# Substitutions in a minibinder against an archaeal exosome protein

The target is an exosome protein from Candidatus Thorarchaeota archaeon SMTZ1-83.

Target sequence: MFVDRIEARAHSRATEVVDRVQTAVLNLFPESAQESVEISIETTEGHRQTRIVVLSVVLQDRAACDSTLSFIAETLSEYEKLEIIRSLPLRLDDQCILFLRIDKQESFLGRMQLGKDPDVISVKIHLKQFPRCKLLDVETFLVERFQLDRGQI

Starting binder: DSEMEKVYKKFEKLMAKELTEDTLEDILYLFRKQTFNSPVSEEIFEKFTKLAKLVNAYKEKLEKGELSEKEKKELKKKARKIFKSIIEIEKEEQ

Backbone model:
């Protein structure tokens, strides 16, 4: 099992500086992976025709995706990694996409925390597994990659 | 109707269908969509986690051909109870 693709998306509100939101999203990735990240910026309208900028990034390089998962594992707290494992049925779909919400403001500051409010970076980690996605196999993979003790699960 | 009452209506429409692997996955998708795209309190998130674990356990039984019609009725009853508690928590938080 390995990481095939990582996607991240965040909104920049009219009161925010887009470059700061871009920094927040790029900070999810180690420096070695950032040059491989593909960035797109799109403007759309929210409720009541307010202007919203959507920043989307895609990483498809396999070595960079692997390094990024290791970086996430090193940067998240043990408590947060345990929370991901405990709530895995809510975060993992049958296509082996792992869904994470990361605090946008903390990410701008260089810290990685699971999001507790609406202002998040939406992260999709695409895992590759054959012949089909099994939740237990993903749990085993993540426990290993997160360097968690089995007794903590 | 509140946000969770709207989601509950969608959940009930899915529960009214024949419970197959696809139907149970559609139910799980509804829960993931709600908690991924919209913020919920930690208490509501814990209830959705419990609900997702329940549905996934029954989906695994169904994949193995080990889910009786009695067990399908039990799933519906248990899942409704948990989801109604989510609605109660939402009302208390407002």
């Amino acid at each position: 099992m390995f990481v095939d693709r990582i996607e991240a998306r965040a909104h920049s509100r009219a009161t925010e500086v887009v470059d700061r939101v871009q920094t927040a999203v790029l900070n999810l990735f180690p420096e070695s992976a950032q040059e491989s990240v593909e960035i797109s910026i799109e403007t759309t309208e929210g409720h009541r025709q307010t202007r919203i900028v959507v920043l989307s990034v895609v990483l498809q390089d396999r070595a960079a995706c692997d390094s990024t998962l290791s970086f996430i594992a090193e940067t998240l707290s043990e408590y947060e990694k345990l929370e991901i494992i405990r709530s895995l049925p809510l975060r993992l779909d049958d296509q082996c996409i792992l869904f994470l919400r990361i605090d946008k403001q903390e990410s701008f500051l260089g810290r990685m925390q699971l999001g507790k409010d609406p202002d998040v970076i939406s992260v999709k980690i695409h895992l590759k597994q054959f012949p089909r996605c099994k939740l237990l196999d993903v749990e085993t993979f993540l426990v290993e990659r997160f360097q968690l003790d089995r007794g903590q699960i | 109707d509140s946000e969770m009452e709207k989601v509950y209506k969608k959940f009930e429409k899915l529960m009214a269908k024949e419970l197959t692997e696809d139907t149970l996955e559609d139910i799980l998708y509804l829960f993931r969509k709600q908690t991924f795209n919209s913020p919920v309190s930690e208490e509501i998130f814990e209830k959705f986690t419990k609900l997702a674990k329940l549905v996934n356990a029954y989906k695994e039984k169904l994949e193995k051909g080990e889910l009786s019609e009695k067990e399908k009725k039990e799933l519906k009853k248990k899942a409704r109870k948990i989801f109604k508690s989510i609605i109660e928590i939402e009302k208390e938080e407002q």

All structures here are modeled, and every binding effect is a prediction rather than a measurement.

## Round 1

S85E replaces a serine in binder helix 4 that has no persistent contact with the target. The predicted verdict is neutral, and the starting design remains the incumbent. The glutamate also finds no partner, which probably explains why the added charge matters little.

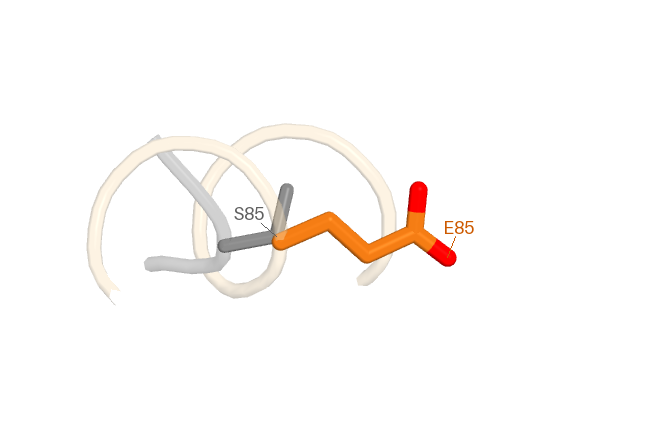
S85E, with no target residue near enough to draw; close-ups show old side chains in gray, new ones in orange and target residues in blue. Each close-up shows one of several predicted models, with close polar atoms joined by dashes; a bond that most other predictions lack is treated as absent in the text.

## Round 2

E21D, F36S, P39L and F48V are made together. Binder E21 lies outside the interface, while F36 in helix 2 packs against target F99, L100, R101 and S122. Loop residue P39 meets target P118, and F48 in helix 3 meets target L90. With these substitutions, predicted affinity falls sharply. No reliable docking emerges. Removing two aromatic rings plausibly costs hydrophobic packing, although no single substitution can be blamed.

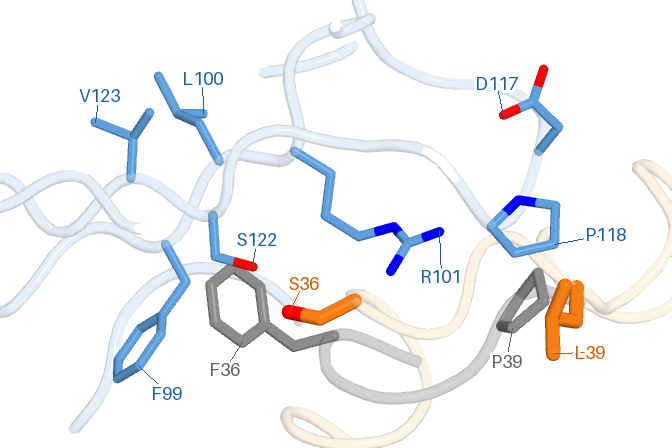
F36S and P39L, overlaid on the earlier pose, with target F99, L100, R101, P118 and S122.

## Round 3

A52V enlarges a helix 3 alanine that rests against target P89 and L90. In comparison to the incumbent, the variant shows a large loss of predicted affinity. Its position on the target is uncertain. The helix probably lies too close here to accommodate a branched side chain.

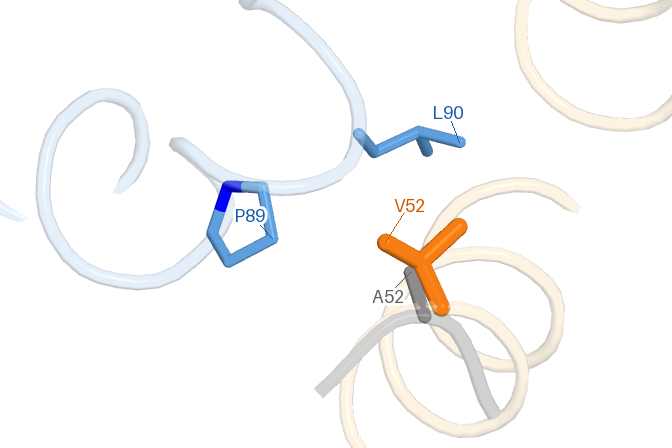
A52V beside target P89 and L90.

## Round 4

F31H alters a helix 2 phenylalanine that only grazes target L90. With histidine in place, the binder is expected to underperform the incumbent by a wide margin. No dependable complex is modeled, and so light a contact does not explain the loss. F31 may support the binder's own packing in a way that a polar ring cannot.

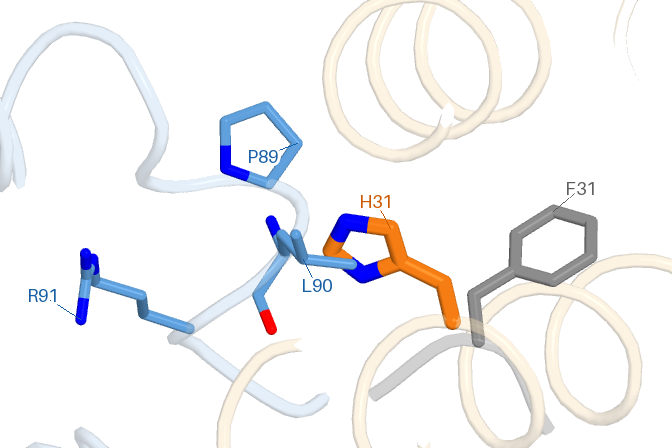
F31H, overlaid on the earlier pose, with target P89, L90 and R91.

## Round 5

A52Q puts a longer, polar side chain at the alanine facing target P89 and L90. In this variant, predicted binding is much weaker than in the incumbent. Its placement is unresolved. Since valine and glutamine differ in polarity yet both score poorly, size is the likely constraint.

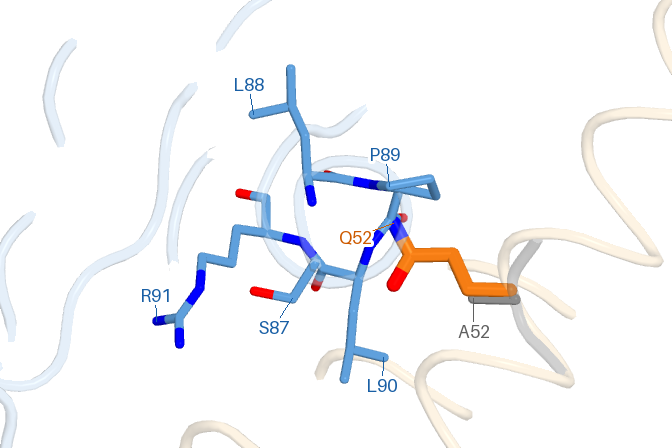
A52Q, overlaid on the earlier pose, with target residues S87 through R91.

## Round 6

K53V replaces a helix 3 lysine that hydrogen-bonds to the backbone of target R86. The predicted verdict is a gain, and the variant becomes the incumbent. V53 gives up the hydrogen bond and packs against target P89. A compact nonpolar group on the proline ring is probably worth more than a polar contact from a flexible lysine.

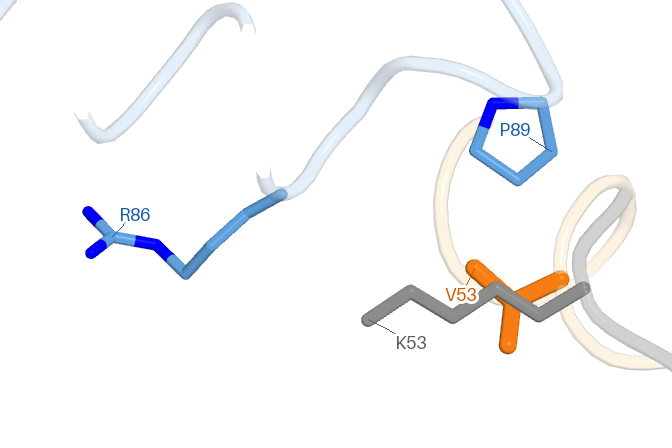
K53V with target R86 and P89.

## Round 7

E25K, S41P, E46Q and T49A are combined. In the incumbent, E25 in helix 2 and E46 in helix 3 lie near like charges, target D94 and E83 respectively. Loop residue S41 has no lasting target contact, and T49 packs on target S87. With these substitutions, predicted affinity rises, and all four are carried forward.

K25 forms a salt bridge with target D94, and Q46 hydrogen-bonds to target E83. P41 makes no steady contact, while A49 only brushes target S87 and L90. Elsewhere, binder R32 reaches target F99 and binder F45 reaches target R101, though binder T35 loses a backbone hydrogen bond and binder E42 now lies near target E83. Turning repulsions into favorable pairings is a plausible source of the gain, but no substitution is tested alone.

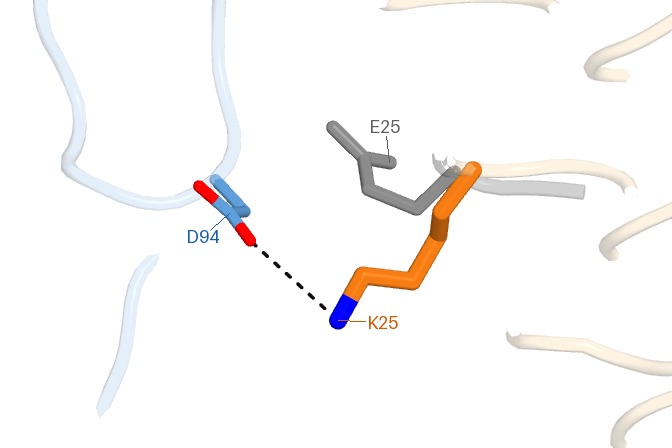
E25K beside target D94.

## Round 8

R32F, T35F, F36V and N56L are made together. Binder R32 hydrogen-bonds to the target backbone at P89, L90 and L92, and T35 touches target L90. F36 covers target L90, R91 and F99 through R101, and N56 rests on target P89. Relative to the incumbent, the variant shows a large loss of predicted affinity. No well-defined complex results. Phenylalanine cannot supply arginine's hydrogen bonds and valine covers less surface than an aromatic ring, so either may contribute.

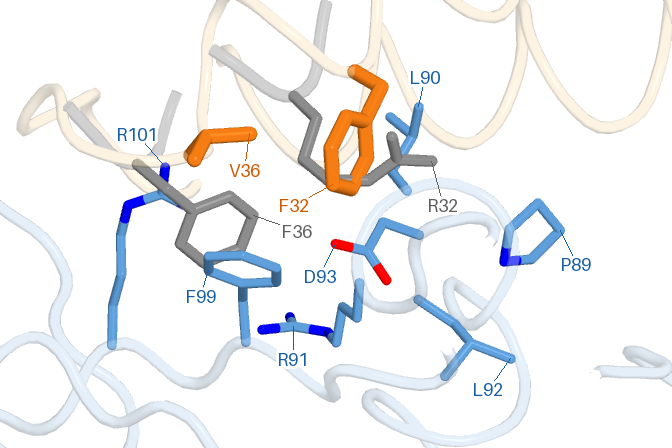
R32F and F36V with target P89 through D93, F99 and R101.

## Round 9

L28K introduces a charge at a helix 2 leucine in marginal contact with target P89. As long as it is included, the binder is expected to underperform the incumbent. K28 keeps the marginal contact, but binder R32 loses its hydrogen bond to the backbone of target P89. The lysine may disturb the nearby arginine, which carries the same charge.

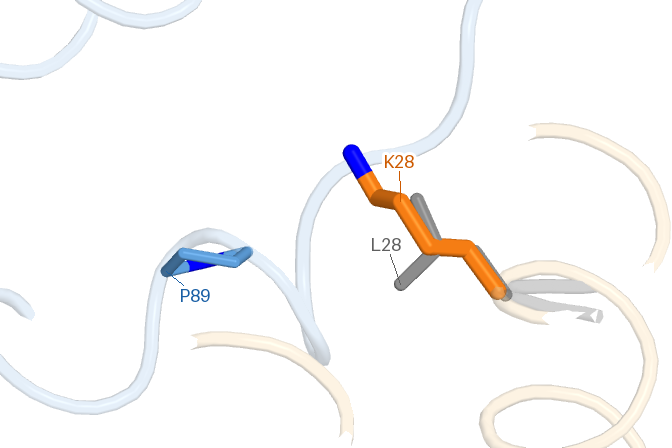
L28K near target P89.

## Round 10

L24F, A49L, V53K and N56S are combined. Binder L24 has no steady target contact, A49 lightly touches target S87 and L90, and V53 and N56 both pack on target P89. In this variant, predicted binding is far weaker than in the incumbent. It cannot be placed with confidence. V53K undoes the gain of round 6, and leucine at 49 may crowd the helix against the target, but their shares are unknown.

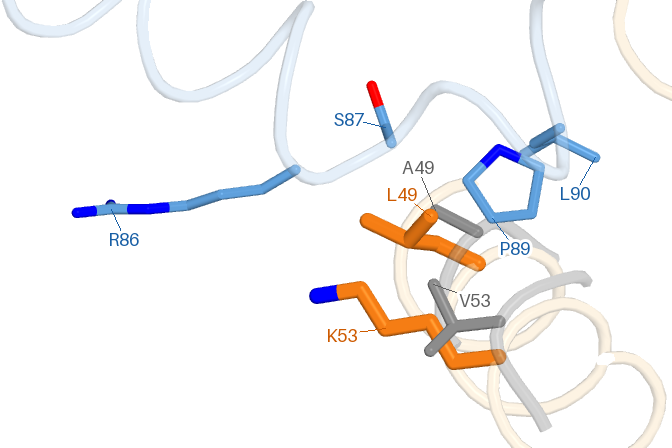
A49L and V53K with target R86, S87, P89 and L90.

## Round 11

This round combines R32E, V40I, E42V and A49G. Binder R32 bonds to the target backbone beside D93, and loop residue V40 makes a backbone hydrogen bond to target R101. E42 touches target K116 near E83, and A49 skims target S87 and L90. The predicted verdict is a large loss. No reliable binding mode is found. Glutamate at 32 would face backbone carbonyls and an aspartate without donating hydrogen bonds, and glycine may loosen helix 3.

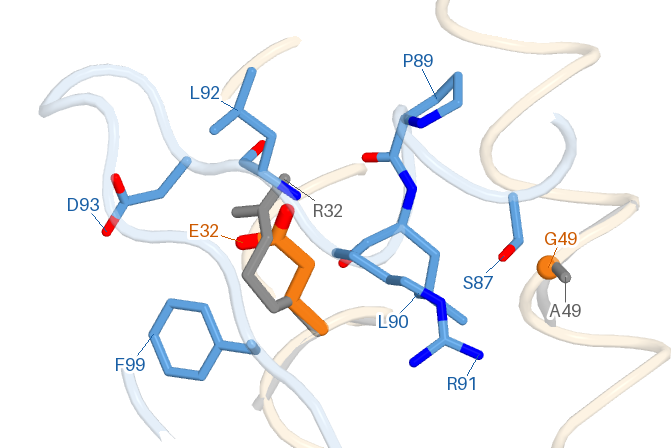
R32E and A49G, overlaid on the earlier pose, with target S87, P89 through D93 and F99.

## Round 12

R32T, F36I, E42D and A52K are made together. Binder R32 and F36 engage the target surface from P89 to D93 and from F99 to R101, E42 meets target K116, and A52 abuts target P89 and L90. With these substitutions, predicted affinity falls steeply. The docking is again uncertain. Lysine at the apparently cramped position 52 could suffice to explain this, although the shorter residues at 32 and 36 are also suspect.

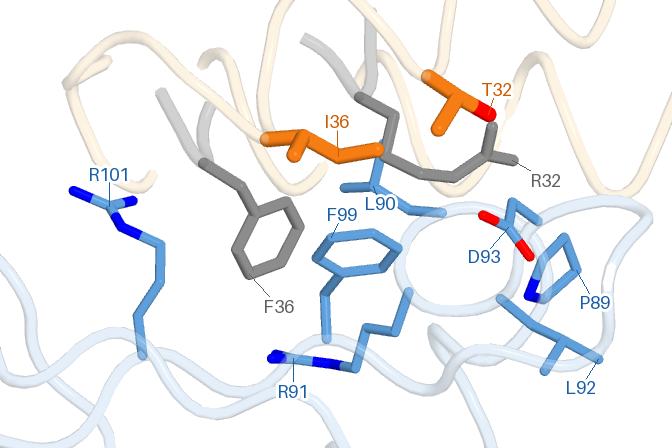
R32T and F36I with target P89 through D93, F99 and R101.

## Round 13

This round combines V7A, N37D, E42D and N56Q. Binder V7 in helix 1 and N37 in helix 2 make no persistent target contacts. E42 packs on target K116 near E83, and N56 packs on target P89. In comparison to the incumbent, the variant shows a gain in predicted affinity, and all four substitutions are kept.

D42 adds a salt bridge and a backbone-to-backbone hydrogen bond with target K116, while remaining near target E83. Q56 reaches target L135 as well as P89, and A7 and D37 stay out of contact. Binder P39 and P41 gain packing on target V120 and P118 respectively, and binder R32 trades target F99 for L92. The shorter acid may seat the adjoining loop more closely, though its effect is not isolated. Its presence here suggests that it does not drive the loss in round 12.

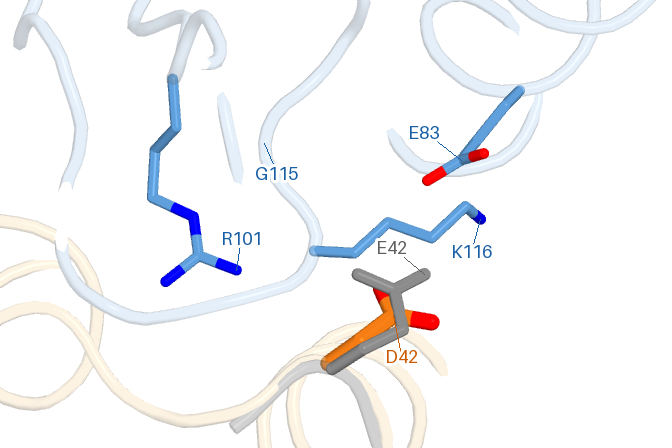
E42D with target E83, R101, G115 and K116.

## Round 14

Q56M replaces the helix 3 glutamine lying against target P89 and L135. With methionine included, the binder is expected to track the incumbent closely, and Q56 is retained. M56 touches the same residues, suggesting that an uncharged side chain of similar length serves without the amide.

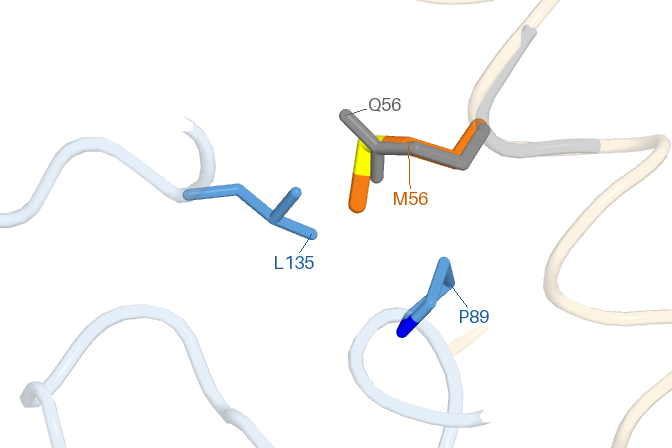
Q56M with target P89 and L135.

## Round 15

L28F, R32K, D42N and Q56E are combined. Binder L28 grazes target P89, R32 hydrogen-bonds to the backbone of target P89 and L92, D42 pairs with target K116, and Q56 contacts target P89 and L135. In this variant, predicted binding is much weaker than in the incumbent.

K32 keeps the bond to target L92 but loses that to P89. N42 keeps the backbone bond to target K116 but loses the salt bridge, and binder P41 leaves target P118. F28 and E56 retain their predecessors' contacts, although E56 brings a charge to a nonpolar patch. Several modest costs probably add up.

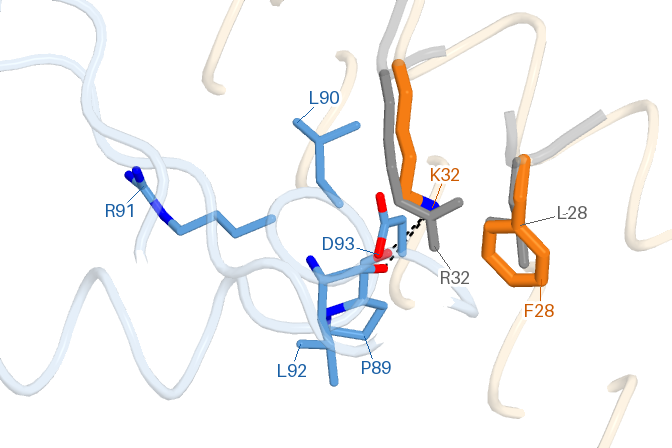
R32K and L28F with target P89 through D93.

## Round 16

This round combines F36K, P41E, D42T and Q46A. Binder F36 packs on target L90, R91, F99 and R101, P41 meets target P118, D42 pairs with target K116, and Q46 hydrogen-bonds to target E83. The predicted verdict is a large loss.

The binder shifts on the target. K36 makes only a backbone hydrogen bond to target R101, E41 touches target K116, and T42 and A46 have no steady partners. Binder R32 and P39 also shed contacts. New packing of helix 3 on target S87 apparently cannot offset the lost aromatic and polar interactions.

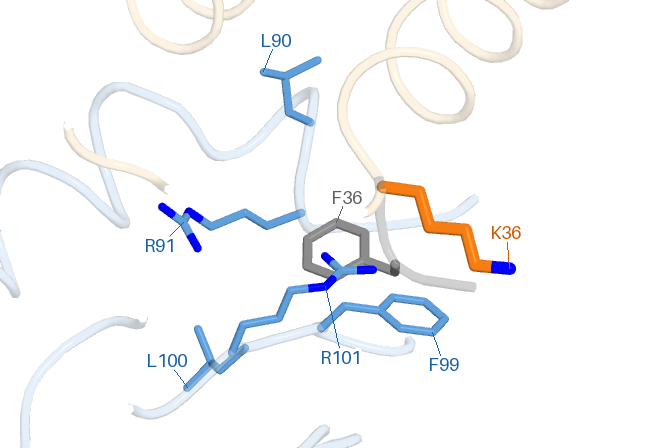
F36K with target L90, R91, F99, L100 and R101.

## Round 17

R32D, F36D, F45A and A49Q are made together. Binder R32 bonds to the target backbone beside D93, F36 and F45 both pack on target L90, R91 and R101, and A49 lies lightly against target S87 and L90. With these substitutions, predicted affinity falls sharply. No trustworthy complex emerges. The variant removes much nonpolar surface and puts an acid near target D93, both likely costs.

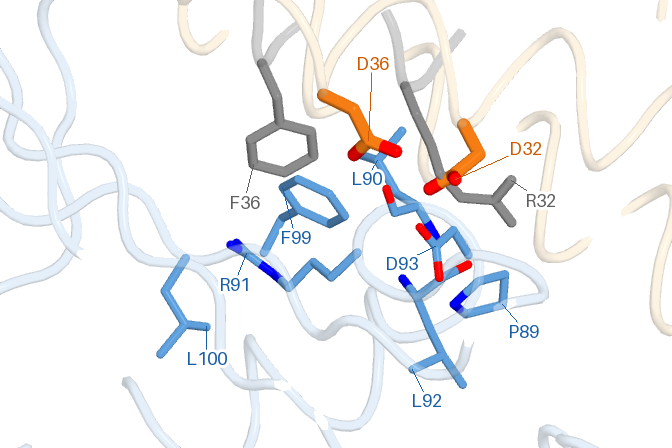
F36D and R32D with target P89 through D93, F99 and L100.

## Round 18

F31T shortens the helix 2 phenylalanine at the edge of target L90. Compared with the incumbent, the variant shows a large loss of predicted affinity. T31 still grazes target L90, and binder T35 gains contact with it. However, binder F48, P39 and P41 lose their packing on target L90, V120 and P118 respectively. Together with F31H, this suggests that the phenylalanine holds other interface residues in position.

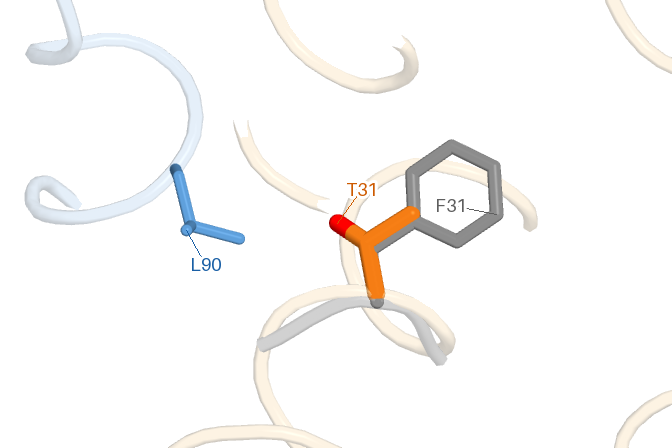
F31T beside target L90.

## Final design and what the predictions favor

The best design is the incumbent from round 13, carrying V7A, E25K, N37D, S41P, E42D, E46Q, T49A, K53V and N56Q. It is predicted to bind far better than the starting design, with a confidently modeled interface.

Final binder: DSEMEKAYKKFEKLMAKELTEDTLKDILYLFRKQTFDSPVPDEIFQKFAKLAVLVQAYKEKLEKGELSEKEKKELKKKARKIFKSIIEIEKEEQ

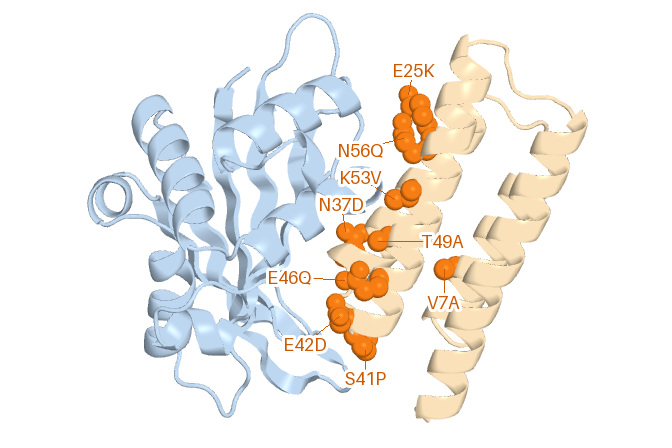
The final complex, with the target in pale blue, the binder in pale orange and side chains that differ from the start as orange spheres.

The predictions favor close nonpolar packing around target P89 and L90: alanine at binder position 52, valine at 53, and glutamine or methionine at 56, reaching target L135. Binder F36, F45 and F48 cover target L90, with the first two extending to R91 and R101. F31 and L28 matter despite little direct contact.

Around this patch, the favored binder residues are R32 for the target backbone at P89 and L92, K25 for target D94, D42 for target K116 and neutral Q46 for target E83. In the binder loop, P39 and P41 rest on target P118, and the V40 backbone bonds to target R101. The evidence for these residues and for F36, F45 and F48 comes from modeled contacts and grouped substitutions, so their individual contributions are less certain.

Single substitutions argue against enlarging binder A52, making F31 polar or placing lysine at 28. Grouped substitutions also argue against replacing R32 or F36, and against acidic side chains facing target E83 or D94 without a compensating partner.